# Mutational analysis of a minibinder against human NEURL4

The target was human Neuralized-like protein 4 (NEURL4).

Target sequence: TLEFLENHGKNILLSNGNRTATRVASYNQGIVVINQPLVPQLLVQVRIDFLNRQWTSSLVLGVITCAPERLNFPASACALKRAAWLLRGRGVFHNGLKICEKFGPNLDTCPEGTILGLRLDSSGGLHLHVNGVDQGVAVPDVPQPCHALVDLYGQCEQVTIVNP

Starting binder sequence: DEKERKIEEIIYRAFDLSYEGELEEALELIVEAIRLAVENKDEELLVWAIYIIAHIAETLGDPELLEKVLELAEEAYERTKGPEIKWLIEYLEKAKEE

A model of the two together, with the target as the first chain:
């Protein structure tokens, strides 16, 4: 069963059998990681439950390729210094470097109820799904094993893992 | 340990400044972080710092600086042979073709 891992950002409270993550303070310290690595048959989906539009930026979505159980999380996912492939706004980032200016929809404008999905294809390409629609390959060859990551940043205060 | 933490903190400050638009200050800090990482033989922090200066160089749109960053990355690759720096070199070389 997909759950958020117990090792998470300091401002996260897990609930709903560890399938719901809530950022309960501030605008940051909201990194959560899915407990199982991505495999080609696995589509990891989260629903945006709660947004606070007073902030300009919203959640970050992506993968990490290092072991998540012992990882010390920075205040935000974009400060991860290694083994991170992230979607933020419309950009794709690797270890702090923006490698694609414009991919898929703008995550900063996704409304409550949006379902965001991540999966690997058979070639190791990382796909973003938005409300069931495959947006294509964000990252063509992600090292494996990797784990899906959500940073409940800024606007995003709650997400829930949902089955496809 | 203490030197490693200081270097890491400088890199993190440069990263924050670069995304705030303070590119000249970010560049000064990241150059210092690279020097310290080389001196301290901290390969992981050196590679991370090279990623950040690559970002700064691309944001500035400075092709001469990007060439120097690629040279630095290649030197780091010869010492480390790590996949992270190899990926960056391939990325920068592809970006030059465009």
């Amino acid at each position: 069963t997909l759950e958020f891992l117990e090792n998470h950002g300091k401002n996260i409270l897990l609930s709903n059998g560890n399938r719901t993550a809530t950022r309960v303070a501030s605008y940051n310290q909201g990194i959560v990681v899915i407990n199982q690595p991505l495999v080609p048959q696995l589509l990891v989906q989260v629903r945006i439950d709660f947004l606070n539009r007073q902030w300009t930026s919203s959640l970050v979505l992506g993968v990490i390729t290092c072991a998540p159980e012992r990882l010390n999380f920075p205040a935000s996912a974009c400060a991860l210094k290694r083994a991170a492939w992230l979607l933020r706004g419309r950009g794709v980032f690797h270890n702090g470097l923006k490698i694609c200016e414009k991919f898929g929809p703008n995550l900063d404008t996704c409304p409550e109820g949006t379902i965001l999905g991540l999966r690997l294809d058979s070639s190791g390409g990382l796909h973003l799904h938005v409300n069931g629609v495959d947006q294509g390959v964000a990252v063509p060859d992600v090292p494996q094993p990797c784990h899906a990551l959500v940073d409940l940043y800024g606007q995003c205060e709650q997400v829930t893992i949902v089955n496809p | 340990d203490e030197k490693e933490r200081k270097i890491e903190e400088i890199i993190y400050r440069a990263f924050d400044l670069s995304y705030e638009g303070e590119l000249e200050e970010a560049l000064e800090l990241i150059v210092e972080a690279i020097r310290l990482a080389v001196e301290n033989k901290d390969e992981e922090l050196l590679v991370w710092a090279i990623y950040i200066i690559a970002h700064i160089a691309e944001t500035l749109g400075d092709p001469e600086l990007l060439e120097k960053v690629l040279e630095l990355a290649e030197e780091a690759y010869e010492r480390t042979k790590g996949p992270e720096i190899k990926w960056l070199i391939e990325y920068l070389e592809k970006a030059k073709e465009e």

All structures and binding outcomes below were predicted by computer, and none was measured.

## Round 1: E8W

Following E8W, in helix 1 of the binder, predicted affinity decreased relative to the starting sequence. The mutation exchanged a negative charge for a large aromatic ring, but neither version could be placed reliably on the target, so no contact explained the decline. The starting design remained the parent sequence, the best so far and the basis for the next round.

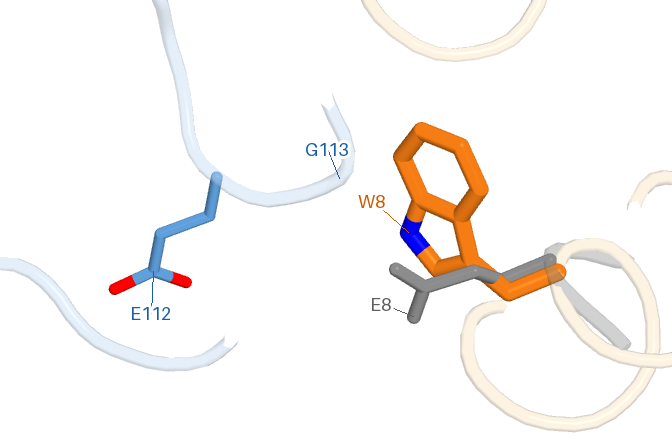
E8W near target E112 and G113, with the old binder laid onto the new pose, the old side chain in gray, the new one in orange and target residues in blue. Each close-up shows one of several predicted models, with close polar atoms joined by dashes; a bond that most other predictions lack is treated as absent in the text.

## Round 2: T59D

This round concerned T59D, in helix 3, and predicted binding improved greatly. Whereas the parent sequence had no well-defined position on the target, the variant adopted one, with D59 just grazing target K98. So slight a contact did not by itself explain so large a gain. T59D was carried forward.

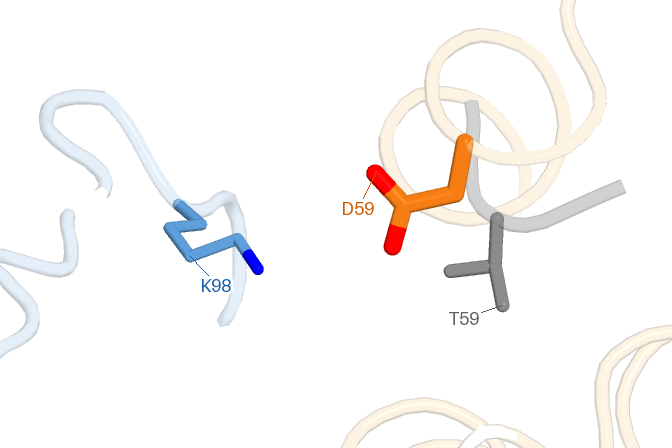
The binder mutation T59D, shown with target K98.

## Round 3: D16Q

In the D16Q variant, the modelled association with the target was far weaker than in the parent sequence. D16, in helix 1, had made no persistent contact with the target, yet with glutamine there the binder no longer docked reliably. The lost negative charge may have contributed through longer-range attraction, which needs no direct contact. D16 was retained.

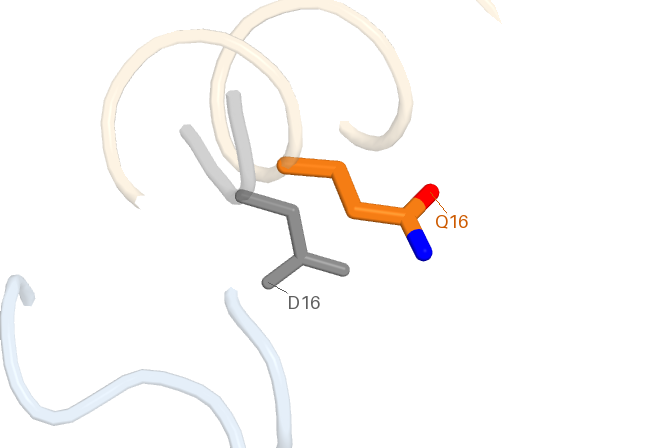
D16Q, with the old binder laid onto the new pose and no target residue near enough to draw.

## Round 4: F15L

With F15L, in helix 1, the binder was expected to bind much as before. F15 had rested against target C78, F93 and G96, while the smaller leucine reached only G96.

Elsewhere, binder Y12 gained a hydrogen bond to target S76, Y19 gained one to the backbone of target G96, and D59 came close to the like-charged target E101. Binder Y19, H55 and W87 lost their packing against target R88, K98 and L97, respectively. These changes may have roughly cancelled, and the parent sequence was kept.

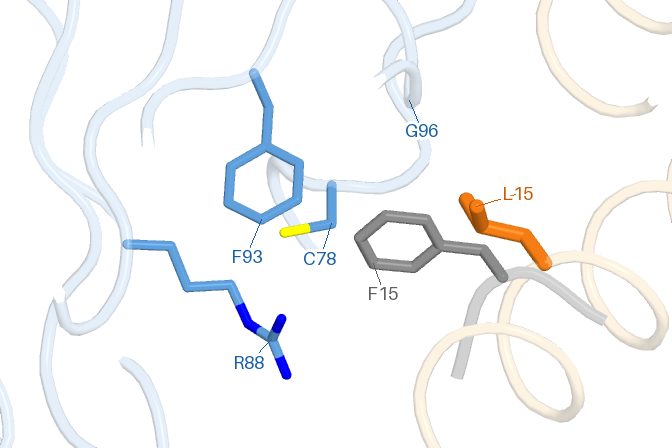
F15L, shown with target C78, R88, F93 and G96.

## Round 5: D16T

When the binder underwent D16T, its complex was predicted to form far less readily. As with glutamine, replacing this helix 1 aspartate left the binding arrangement uncertain, although there was no stable contact to lose. Two neutral residues of different shape had now given the same result, suggesting that charge was the relevant property. The mutation was discarded.

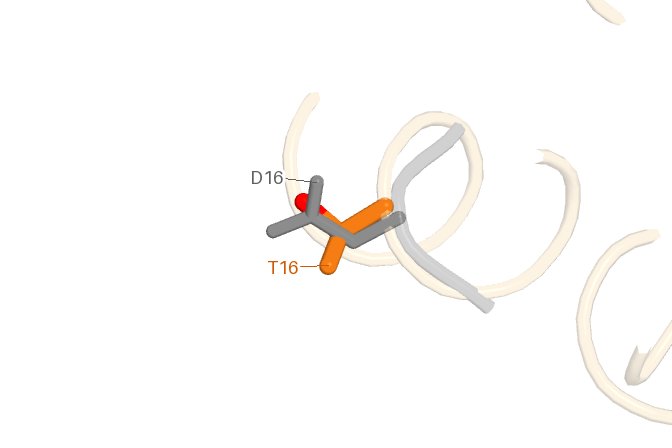
D16T, with the old binder superimposed on the new pose and no target residue within drawing distance.

## Round 6: D16E

The D16E variant gained substantially in predicted affinity. Where aspartate had lacked a regular partner, glutamate formed a salt bridge from helix 1 to target R88. Glutamate keeps the negative charge and adds one methylene group, which probably brought the carboxylate within reach of the arginine. Together, the variants at this position suggested that both charge and length mattered. D16E joined T59D in the parent sequence.

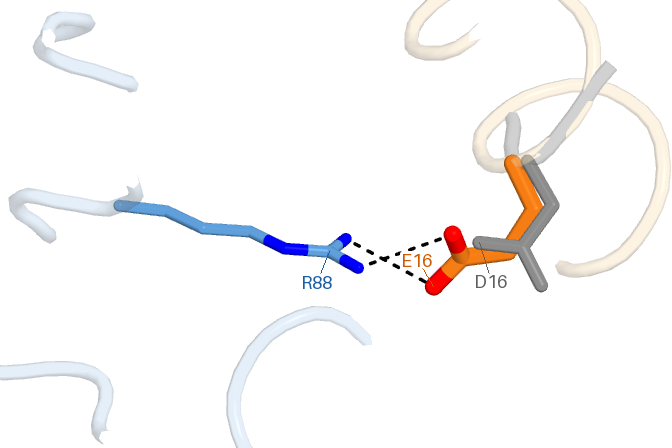
D16E, shown with target R88.

## Round 7: Y12N

Relative to the parent sequence, computed affinity fell sharply following Y12N, in helix 1. The tyrosine had formed a hydrogen bond to target S76 and lain against target C78 and A79, whereas asparagine kept only the A79 contact. Binder Y19 gained a hydrogen bond to target D108, but binder Y51 lost its bond to target H94. Asparagine was probably too small to replace a ring that supplied both a packing surface and a far-reaching hydroxyl. Y12 was retained.

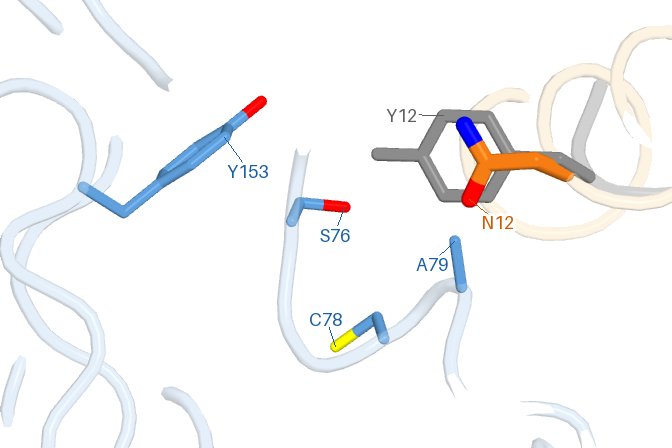
Y12N, shown with target S76, C78, A79 and Y153.

## Round 8: E58Q

The mutation examined here was E58Q, in helix 3, and modelled binding improved. E58 had only brushed target L97 and K98, while Q58 formed a hydrogen bond to the K98 backbone. The two side chains are similar in size, but an amide can donate a hydrogen bond to a backbone carbonyl and a carboxylate cannot, which plausibly explained the gain. The parent sequence became D16E+E58Q+T59D.

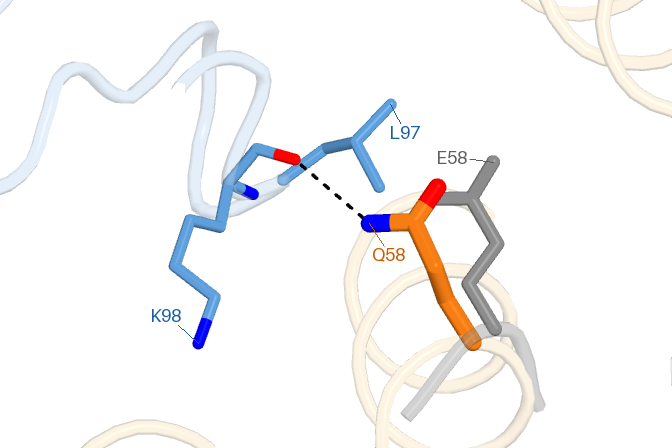
E58Q, shown with target L97 and K98.

## Round 9: E84Y

In the E84Y variant, the predicted interaction was much weaker than in the parent sequence. From helix 5, E84 had packed against target R82 and made hydrogen bonds to target N95 and the backbone of target A83. With tyrosine in its place, the binder had no dependable orientation on the target. The bulky, neutral ring presumably could not reproduce the carboxylate's bonds to these loop residues. E84 was kept.

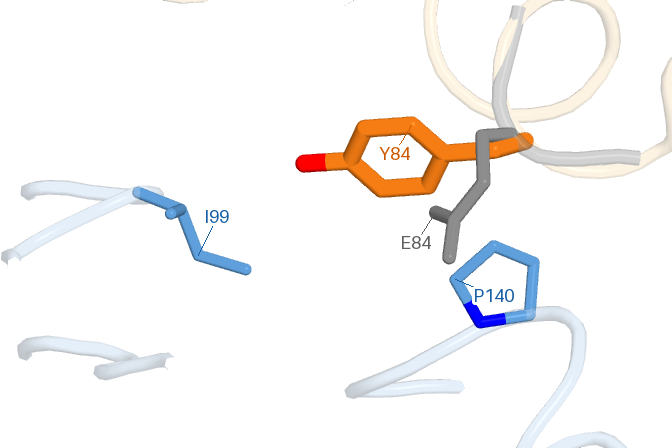
E84Y, with the old binder laid onto the new pose and target I99 and P140 drawn.

## Round 10: H55Q

With H55Q, in helix 3, the binder was predicted to hold the target about as avidly as before. Like histidine, glutamine lay against target L97 and K98 and hydrogen-bonded to the K98 backbone, which may explain why it was tolerated. The salt bridge from binder E44 to target R82 disappeared, as did the Q58 hydrogen bond and D59 salt bridge to target K98, all without evident cost. The parent sequence was unchanged.

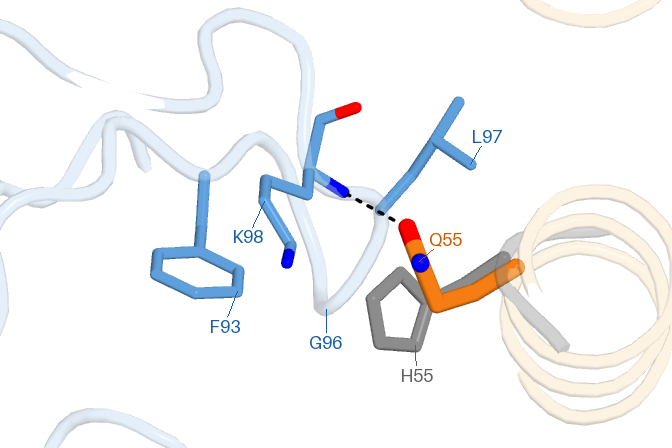
H55Q, shown with target F93, G96, L97 and K98.

## Round 11: H55G

When the binder underwent H55G, its complex was expected to form slightly more readily. Glycine gave up the histidine's packing and its hydrogen bond to the backbone of target K98, leaving only a marginal contact with target L97. The contacts therefore did not explain the small gain, and glycine generally makes a helix less stable. H55G was added to the parent sequence.

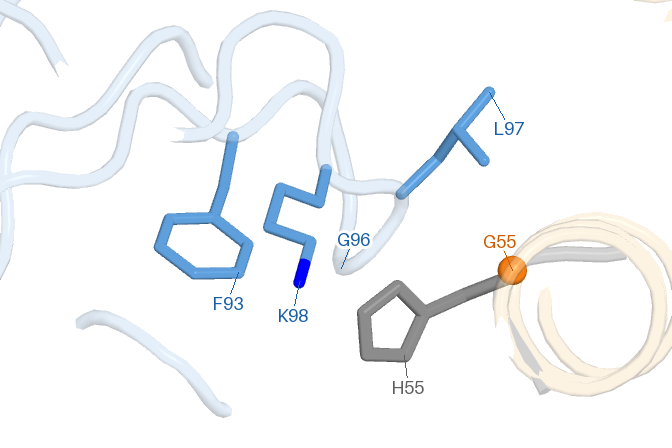
H55G, shown with target F93, G96, L97 and K98.

## Round 12: F15N

The F15N variant roughly kept its predicted affinity. In place of the ring's packing against target C78, F93 and G96, asparagine only skimmed C78 and G96. Binder Y12 lost its hydrogen bond and packing with target S76, while binder D59 was no longer close to the like charge of target E101. As both leucine and asparagine were tolerated, this helix 1 position appeared less important than its contacts implied. F15 stayed in the parent sequence.

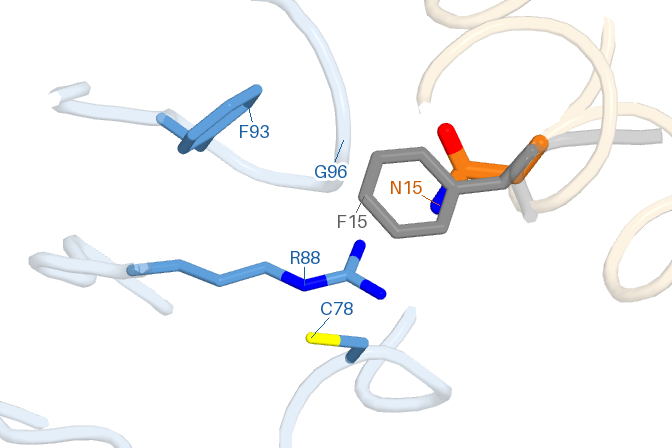
F15N, shown with target C78, R88, F93 and G96.

## Round 13: D59Y

Following D59Y, in helix 3, computed affinity stayed near that of the parent sequence. D59 had formed a salt bridge with target K98 but also sat near the negative target E101. Tyrosine avoided that repulsion and engaged K98 through a hydrogen bond and packing, although binder Y12 lost its contacts with target S76 and binder Y51 its hydrogen bond to target H94. A negative charge thus seemed unnecessary at position 59, at least in this background. D59 was retained.

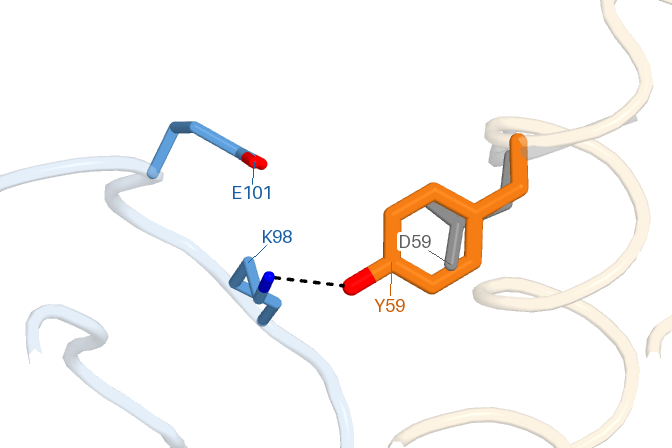
D59Y, shown with target K98 and E101.

## Round 14: G55F

This round tested G55F, in helix 3, and predicted binding held about level. Where glycine had scarcely reached target L97, phenylalanine packed against target F93, L97 and K98. Binder D59 was also no longer near target E101. These benefits may have been offset by loss of the salt bridge from binder E44 to target R82 and the hydrogen bond from binder Y51 to target H94. G55F was not adopted.

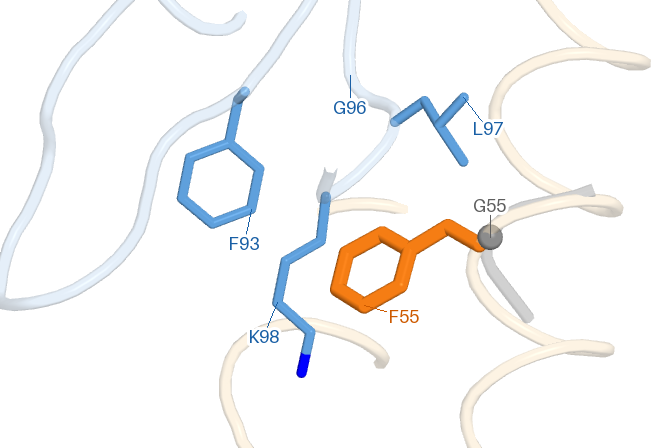
G55F, shown with target F93, G96, L97 and K98.

## The highest-ranked design

The best design was D16E+H55G+E58Q+T59D, which had a confidently modelled interface and was predicted to bind far better than the starting sequence.

Final binder sequence: DEKERKIEEIIYRAFELSYEGELEEALELIVEAIRLAVENKDEELLVWAIYIIAGIAQDLGDPELLEKVLELAEEAYERTKGPEIKWLIEYLEKAKEE

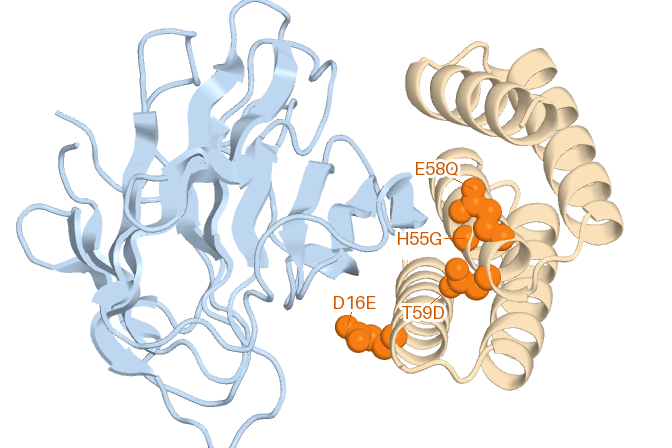
The whole final complex, with the target in pale blue, the binder in pale orange and the side chains that differ from the start as orange spheres.

## What the predictions favored against NEURL4

The predictions most clearly favored three binder residues: a long acidic side chain at 16 to reach target R88, a tyrosine at 12 to span target S76, C78 and A79, and a glutamate at 84 to hydrogen-bond with target A83 and N95. Near target K98, they preferred a neutral amide to an acid at 58. At 59, aspartate was far better than threonine, and tyrosine later did about as well as aspartate.

In the final model, binder aromatics Y19, Y51, W87 and Y91 covered target strand residues including F93, H94, L97 and I99, while binder W48 lay against target A79 and K81. Binder E8 and E44 formed salt bridges with target K81 and R82, respectively. Of these binder residues only E8 was mutated, so the importance of the others was inferred from contacts alone.

Binder positions 15 and 55 tolerated very different side chains, and more contact there did not mean better predicted binding. The changes to avoid were neutral residues such as glutamine or threonine at 16, a short amide at 12, and a bulky aromatic in place of glutamate at 8 or 84.